# A nanobody against a STAS domain-containing protein

The target, a STAS domain-containing protein from Beijerinckiaceae: MGETQGNTAPSNRAQEPRRARIVELPAALDLKAAAPLVAELLACRGDELLVDASRVERLGGQCLQALMSAAMTWKADELPLAIVDASQDFIDGLRRFGVALEDLTDRDFTK

The starting nanobody: QVQLQESGGGLVQAGGSLRLSCAASGTDFSIIMFGWYRQAPGKEREFVAAIMKGGSIVYADSVKGRFTISRDNAKNTVYLQMNSLKPEDTAVYYCAVLIRDTDDGYAYIYWGQGTQVTVSS

The two are predicted to dock like this:
Amino acid sequence: MGETQGNTAPSNRAQEPRRARIVELPAALDLKAAAPLVAELLACRGDELLVDASRVERLGGQCLQALMSAAMTWKADELPLAIVDASQDFIDGLRRFGVALEDLTDRDFTK
Amino acid sequence: QVQLQESGGGLVQAGGSLRLSCAASGTDFSIIMFGWYRQAPGKEREFVAAIMKGGSIVYADSVKGRFTISRDNAKNTVYLQMNSLKPEDTAVYYCAVLIRDTDDGYAYIYWGQGTQVTVSS
């Protein structure tokens, strides 16, 4: 956006590819998973973050709070956080708590 | 190393159709996501569509119902079928892939060079 590449595609001229930290969520995001999840997310702070929710089978309130807090933290840090490959159970879990996937994810993390 | 080869762009009348393709080649990688992005002159690059390894698909609101993303896993190729094209779809379309090629806790994004789509009135 403000770098020398201007308004064209990212340069193909032998530049290192952009990278992001990736966290794979466990199948059970229940009460017992909350503290480990918080610890793992905090360890990623300072990096762009991708959260892989493809394996999630259950979503509890404490883990949801951890994810929402991370979304707010990354936004305050001006770094992207995106949920990639959300399972239907994860989506259904969000719906049960009245949370939209859009509340957790930066749809265009490529900026 | 991953290389991307895009094709299928061109000039088309409004209401027409185009099909974009993007083939990923290289060794020792796992593709997490194929994505299509576009950039019109003087505008920021915007998301168009993505298809995840697990099969989940996401579209930008501006293209829902008109564009269809699909993939051929045997060929490591993603497609974008663009129907009912409008002049505001005019842009350079870029393929992007999100790759995990090592177990270092990171994923890497690679971009194609882009293919021009021009929709005339």
């Amino acid at each position: 956006m403000g770098e020398t590449q201007g308004n064209t595609a990212p340069s193909n001229r032998a530049q290192e590819p952009r990278r992001a930290r990736i966290v794979e969520l466990p199948a059970a995001l229940d009460l017992k998973a909350a503290a480990p999840l918080v610890a793992e997310l905090l360890a990623c702070r300072g990096d762009e973050l991708l959260v892989d929710a493809s394996r999630v089978e259950r979503l509890g309130g404490q883990c949801l709070q951890a994810l929402m807090s991370a979304a707010m933290t990354w936004k305050a840090d001006e770094l992207p956080l995106a949920i990639v490959d959300a399972s239907q159970d994860f989506i259904d879990g969000l719906r049960r708590f009245g949370v939209a996937l859009e509340d957790l994810t930066d749809r265009d993390f490529t900026k | 190393q991953v290389q991307l080869q895009e094709s299928g762009g061109g000039l088309v009348q409004a209401g027409g159709s185009l099909r974009l393709s993007c083939a990923a080649s290289g060794t020792d990688f796992s593709i997490i996501m194929f994505g299509w992005y576009r950039q019109a002159p003087g505008k920021e690059r915007e998301f168009v569509a993505a298809i995840m390894k697990g099969g989940s698909i996401v579209y930008a609101d501006s293209v829902k119902g008109r564009f269809t993303i699909s993939r051929d896993n045997a060929k490591n190729t993603v497609y974008l079928q663009m129907n009912s094209l409008k002049p505001e779809d005019t842009a350079v379309y870029y393929c992007a892939v999100l790759i995990r090629d090592t177990d270092d806790g990171y994923a890497y994004i690679y971009w194609g060079q882009g293919t021009q789509v021009t929709v005339s009135s």

Residues are numbered sequentially along each chain, without an antibody numbering scheme. All structures and binding effects described here were computed, and none was measured.

The site comprised a target strand around R19 to E24, the loop leading into it, L50, the V84 to A86 segment, and the tail around F109 and T110. In the starting model, the nanobody's CDR3 lay along the strand, its G105, A107 and I109 forming backbone hydrogen bonds with target I22, A20 and R18. CDR2 met target D85, and framework residues Y37 and W111 rested against target T110.

Each variant was built on the best design so far, called the baseline, and compared with it. Substitutions always refer to the binder.

## The CDR2 turn and the CDR3 strand

G54N raised predicted affinity. Binder G54 had made a backbone hydrogen bond to target D85. Asparagine kept it, packed against D85 and added hydrogen bonds to the backbone of target D85 and A86, while neighbouring binder K53 gained its own backbone bond to D85. A short amide can pair with exposed peptide groups, which probably explains the gain. This variant became the baseline.

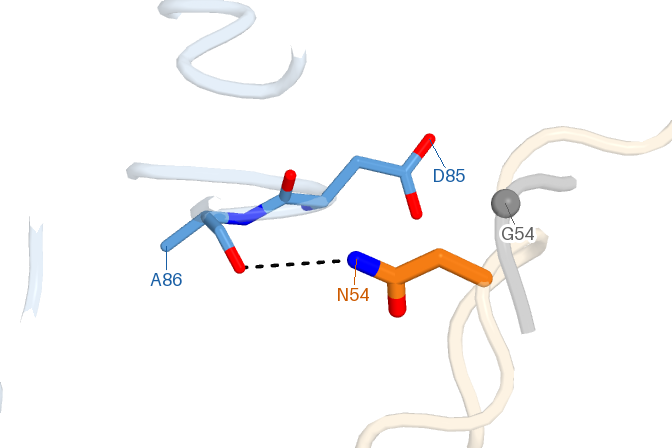
G54N beside target D85 and A86, with the old side chain gray, the new one orange and target residues blue. In every panel, a dashed line is a polar contact in that particular model; only those that persist from model to model count as bonds in the text.

With Y106V, predicted binding was weaker. The CDR3 tyrosine had lain across target R19, A20 and R21, whereas valine reached only R19. A broad ring can cover the long aliphatic stems of arginines, and the smaller side chain apparently gave up useful surface. Tyrosine stayed.

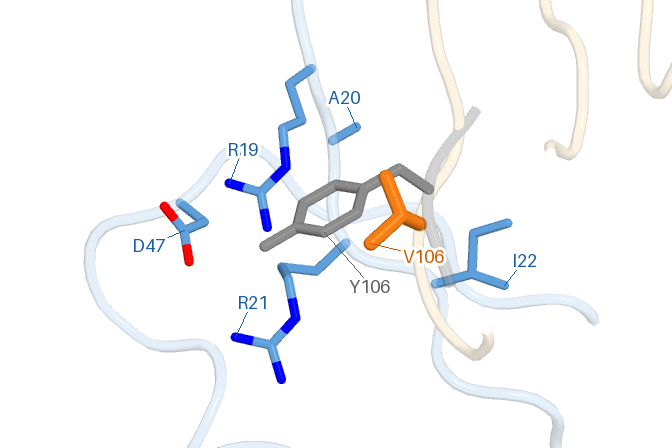
Y106V with target R19 to I22 and D47.

S56W+R100L+G105M scored far below the baseline and was discarded. No reliable complex was modelled, so only the old contacts can be described. Binder S56 had grazed target A86, G105 had shared a backbone bond with target I22, and R100 had packed on I22 while forming a salt bridge with target E24. Leucine cannot make that bridge, and the other two substitutions added bulk, but their effects could not be separated.

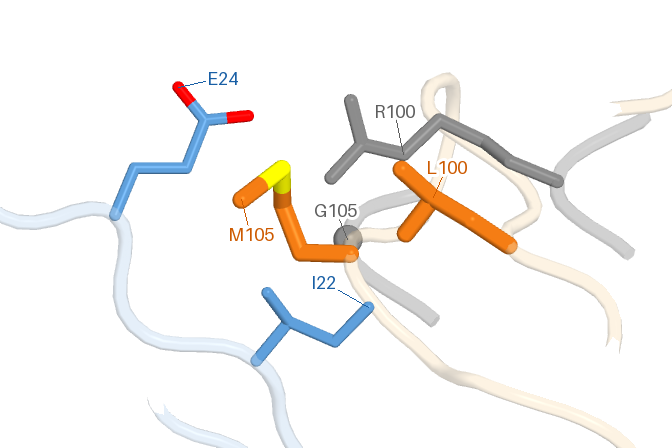
G105M and R100L near target I22 and E24.

For N54G+S56Q+Y106H, predicted affinity was much lower, with no dependable pose, and the baseline stood. The variant removed the asparagine that bonded to target D85 and A86, lengthened the side chain beside A86, and put a smaller, more polar ring where tyrosine had covered target R19 to R21. The starting design had docked with G54, so that reversion alone seems an insufficient explanation.

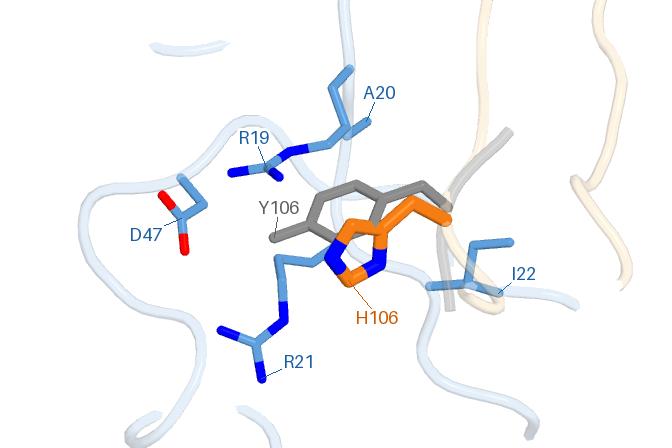
Y106H alongside target R19 to I22 and D47.

## The D85 contact and the CDR3 tip

K53S weakened predicted binding and was not adopted. Serine preserved the backbone hydrogen bond from this CDR2 position to target D85 and added a side-chain bond to the same residue, so the contacts did not account for the decline. Losing a positive charge near the aspartate may have offset the new bond.

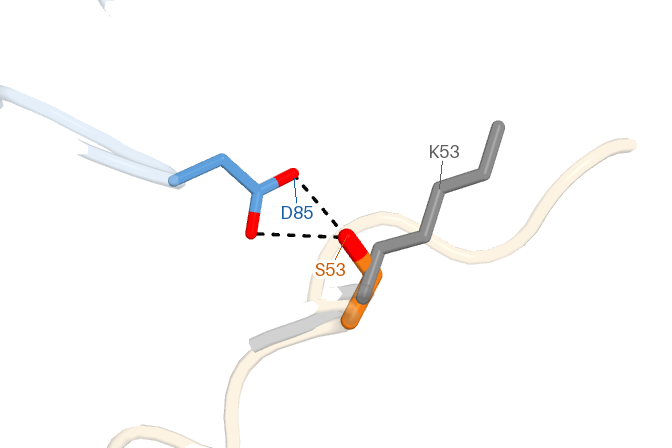
K53S next to target D85.

The D104S variant scored below the baseline and was set aside. Neither aspartate nor serine at this position in the CDR3 tip touched the target consistently. Elsewhere in the model, binder R45 gained packing on target T110 and binder F47 lost its contact with target D108. Any effect was presumably indirect, perhaps through the shape of the loop.

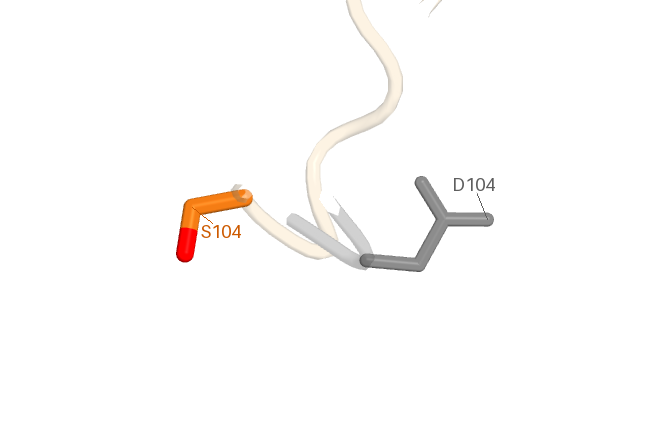
D104S, with no target residue close enough to be drawn.

## The hydrophobic patch and its borders

V58P+L98G+R100K+Y110F made predicted binding far weaker and left no trustworthy pose. In the baseline, which was retained, binder V58 packed on target R107, L98 on target L50 and F109, and Y110 on target P17, while R100 met target I22 and E24. The changes at 100 and 110 were conservative. Glycine at 98 would remove a hydrophobic contact, and proline at 58 could distort a strand, making these plausible but untested causes.

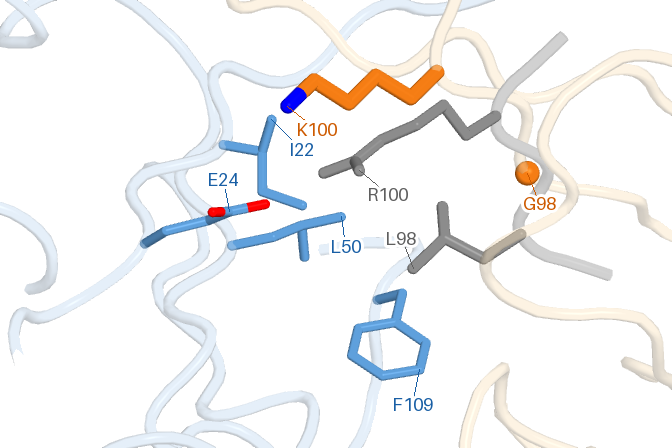
R100K and L98G with target I22, E24, L50 and F109.

A107F gave a much lower predicted affinity, and the complex could no longer be placed with confidence. Binder A107 sat in the paired stretch of CDR3, bonding through its backbone to target A20 and packing on target I22. A phenyl ring was probably too large to fit while the backbones stayed close enough to pair. Alanine was kept.

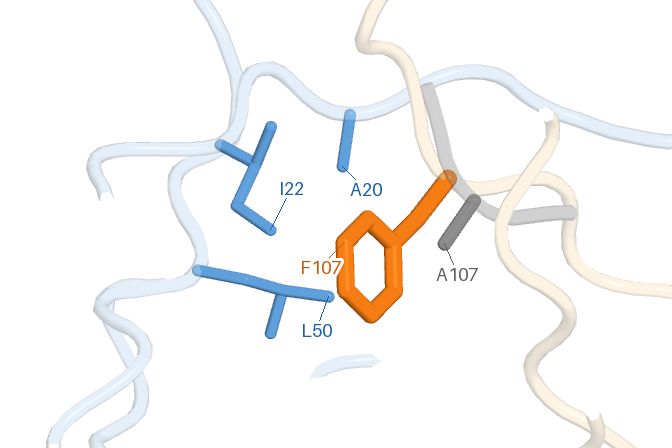
A107F among target A20, I22 and L50.

V58I left predicted affinity essentially unchanged. Isoleucine packed on target R107 as valine had, although binder F47 lost its contact with target D108. The extra carbon found no new partner at this edge of the interface, and the baseline kept valine.

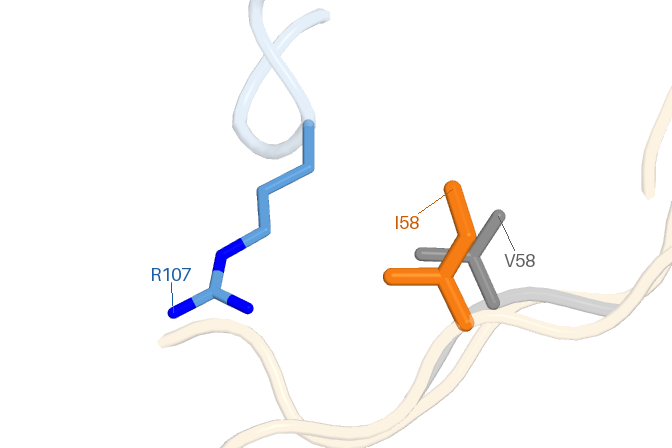
V58I against target R107.

The combination K53L+S56G+G105L+Y108F scored below the baseline and was dropped. Binder L53 and L105 maintained the backbone bonds to target D85 and I22, and F108 packed on target P17 and R19 as tyrosine had. The faint contact between binder position 56 and target A86 disappeared, while binder R100 gained a salt bridge to target D52. These small differences did not explain the decline, though neither leucine gained any packing in return for its hydrophobic surface.

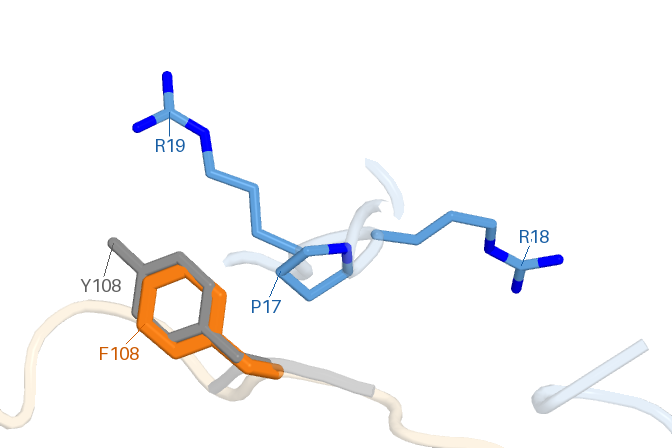
Y108F beside target P17, R18 and R19.

With L98I, predicted binding was stronger. Leucine at this CDR3 position had packed on target L50 and F109, and isoleucine held both contacts while also reaching target T110. Because the two are isomers, the gain probably came from shape: branching nearer the backbone seemed to fit the patch better. The variant became the baseline, now carrying G54N+L98I.

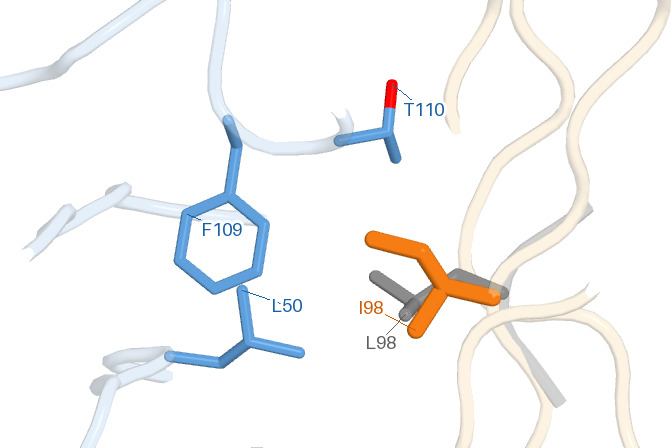
L98I with target L50, F109 and T110.

## The surface from A20 to D85

K53H+N54R+A107E scored far below this baseline, yielded no reliable pose and was abandoned. Binder K53 and N54 had bonded to target D85, with N54 also reaching the A86 backbone, and binder A107 had lain against target A20 and I22. Arginine may have been too long to reproduce the asparagine's bonds, and glutamate would bring a charge against nonpolar I22. No single substitution could be assigned the loss.

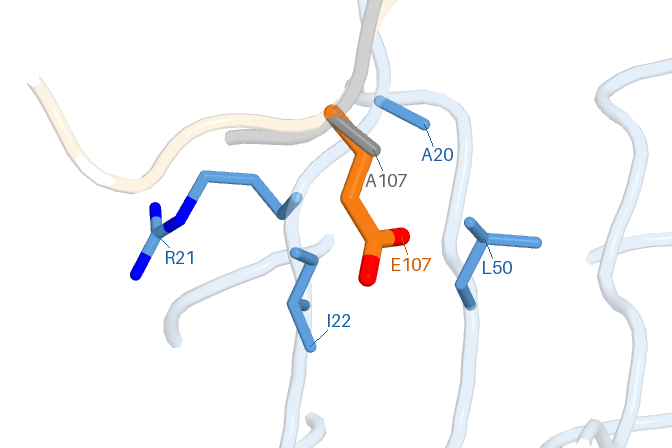
A107E, laid onto the earlier design's pose, with target A20, R21, I22 and L50.

A107R sharply reduced predicted affinity, again without a credible complex. Alanine's methyl group had packed on target I22 beside the backbone bond to A20, and arginine demanded room there for a long, charged side chain. Together with the phenylalanine result, this suggested a space that excludes large residues, whether polar or not. The baseline was unchanged.

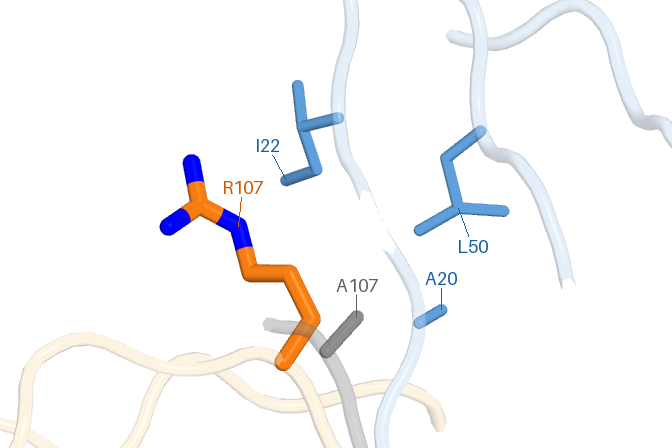
A107R among target A20, I22 and L50.

Predicted binding was weaker with I32Y, in CDR1. Isoleucine had packed on target V84, and tyrosine added packing on target L50 and a hydrogen bond to target D52. Binder A107 also reached L50. However, binder M52 lost its contact with V84, and G105 lost its backbone bond to target I22. The ring may have won its own contacts by displacing its neighbours, and isoleucine stayed.

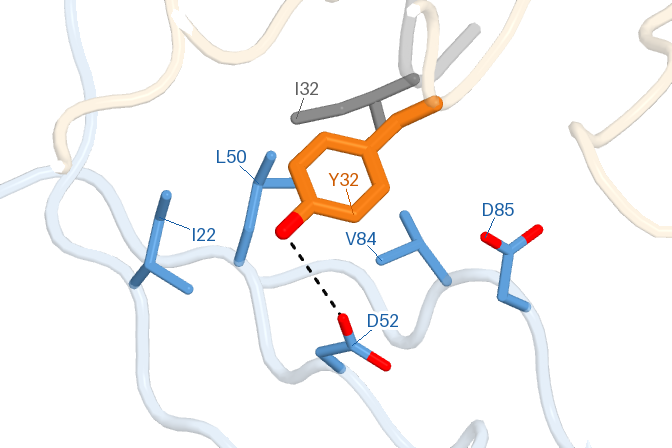
I32Y with target I22, L50, D52, V84 and D85.

## The acidic residues around the patch

K53S, now made in the presence of I98, scored about level with the baseline and was not carried forward. Serine again bonded to target D85 through both backbone and side chain, and this time binder R100 gained a salt bridge to target D52. Across its two backgrounds, the substitution showed that an extra hydrogen bond need not improve predicted binding.

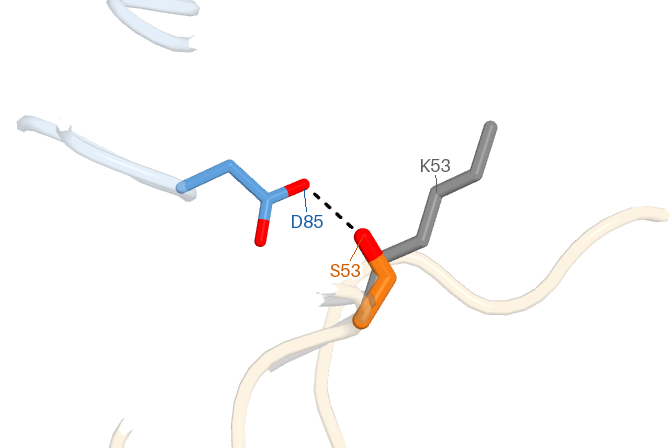
K53S beside target D85.

R100Q lowered predicted affinity. Binder R100 had packed on target I22 and paired with target E24, whereas the shorter, neutral glutamine lost the salt bridge and only brushed I22. Farther away, target T110 lost its hydrogen bond with binder Y37 and its packing with binder I98 and I109. Arginine's length and charge may therefore have helped seat the whole loop, and it was retained.

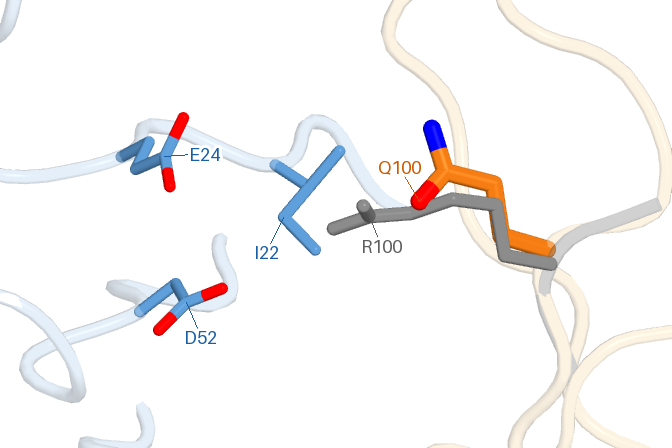
R100Q near target I22, E24 and D52.

## CDR3 along the target strand

For K53S+D101R+G105P+Y108E, predicted affinity was higher. Binder S53 added its side-chain bond to target D85, and position 101 remained without a lasting target contact. P105 kept the backbone bond to target I22 and gained one to target R21. E108 still packed on target P17 but no longer on R19. Elsewhere, binder Y106 gained a hydrogen bond to target D47, and binder V58 left target R107.

Proline may have stiffened the loop in a suitable shape, and glutamate may have suited the arginine-rich strand, although it formed no salt bridge. Serine alone had not helped, which pointed to the other substitutions or the combination. All four entered the baseline.

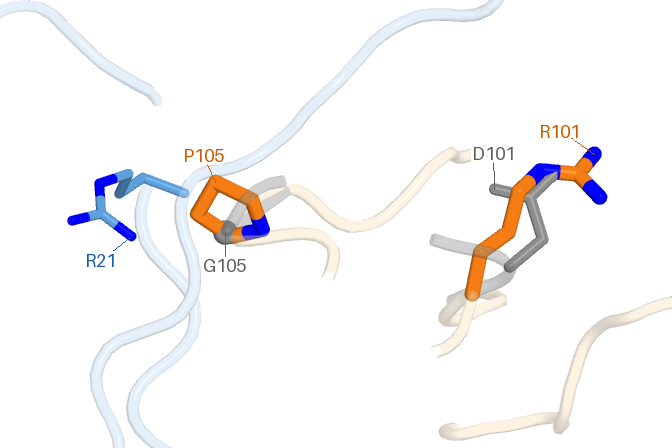
G105P and D101R with target R21.

M52E+T102G+A107V scored above that baseline and replaced it. Binder V107 kept the backbone bond to target A20 and extended alanine's packing on target I22 to A20 and L50. Valine is compact and favors strands, so it plausibly filled a space too small for phenylalanine or arginine. Binder E52 packed on target V84, as methionine had, and bonded to the backbone of target D85, though it brought two negative charges close together. Position 102 made no steady contact before or after, and binder P105 lost its bond to target R21. The gain could be credited only to the three substitutions together.

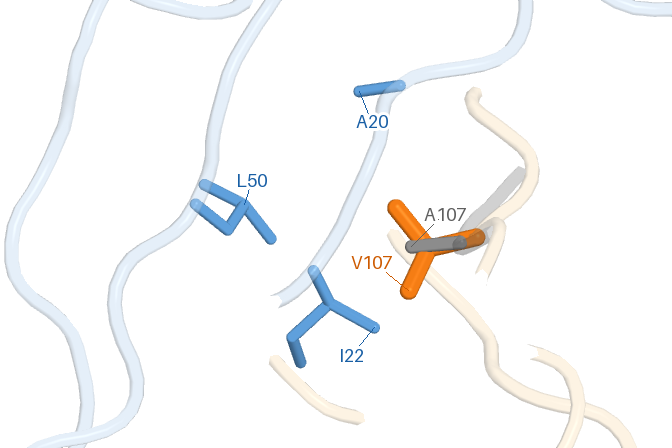
A107V among target A20, I22 and L50.

## The complete interface

The best design overall carried M52E+K53S+G54N+L98I+D101R+T102G+G105P+A107V+Y108E. Its predicted binding was far stronger than that of the starting nanobody, and its interface was modelled with confidence.

Its sequence: QVQLQESGGGLVQAGGSLRLSCAASGTDFSIIMFGWYRQAPGKEREFVAAIESNGSIVYADSVKGRFTISRDNAKNTVYLQMNSLKPEDTAVYYCAVIIRRGDDPYVEIYWGQGTQVTVSS

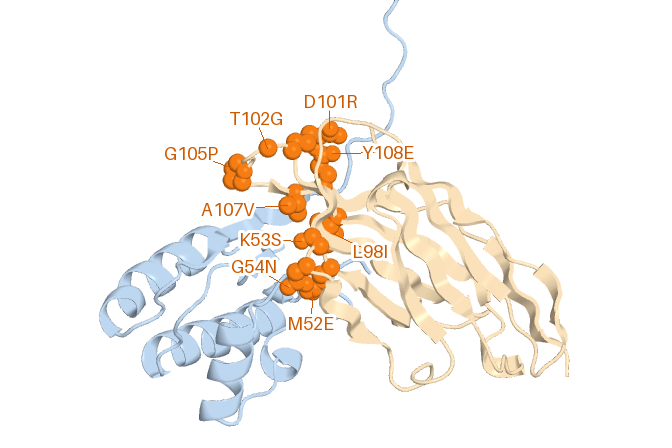
The whole final complex, with the target pale blue, the binder pale orange and the side chains that differ from the start as orange spheres.

## What this target wants from a binder

The predictions favored a CDR3 paired with the target strand, with binder positions 105, 107 and 109 bonding to the backbone of target I22, A20 and R18. Along this stretch, binder 106 did best as tyrosine, covering target R19 to R21, and 107 called for a small nonpolar residue, alanine or valine. Isoleucine at binder 98 suited target L50, F109 and T110, while arginine at 100 supplied both packing on target I22 and a charge for E24. In CDR2, asparagine at 54 was favored for bonding to target D85 and A86. G54N and L98I were the only substitutions to raise predicted affinity alone, and the others in the best design had support only in combination.

The predictions argued against large side chains at binder 107, a smaller one at 106, loss of the arginine at 100, and tyrosine at 32. They also cautioned against treating binder D104 as free to change merely because it lay clear of the target. Added contacts appeared most useful when they left the backbone pairing and the packing around it intact.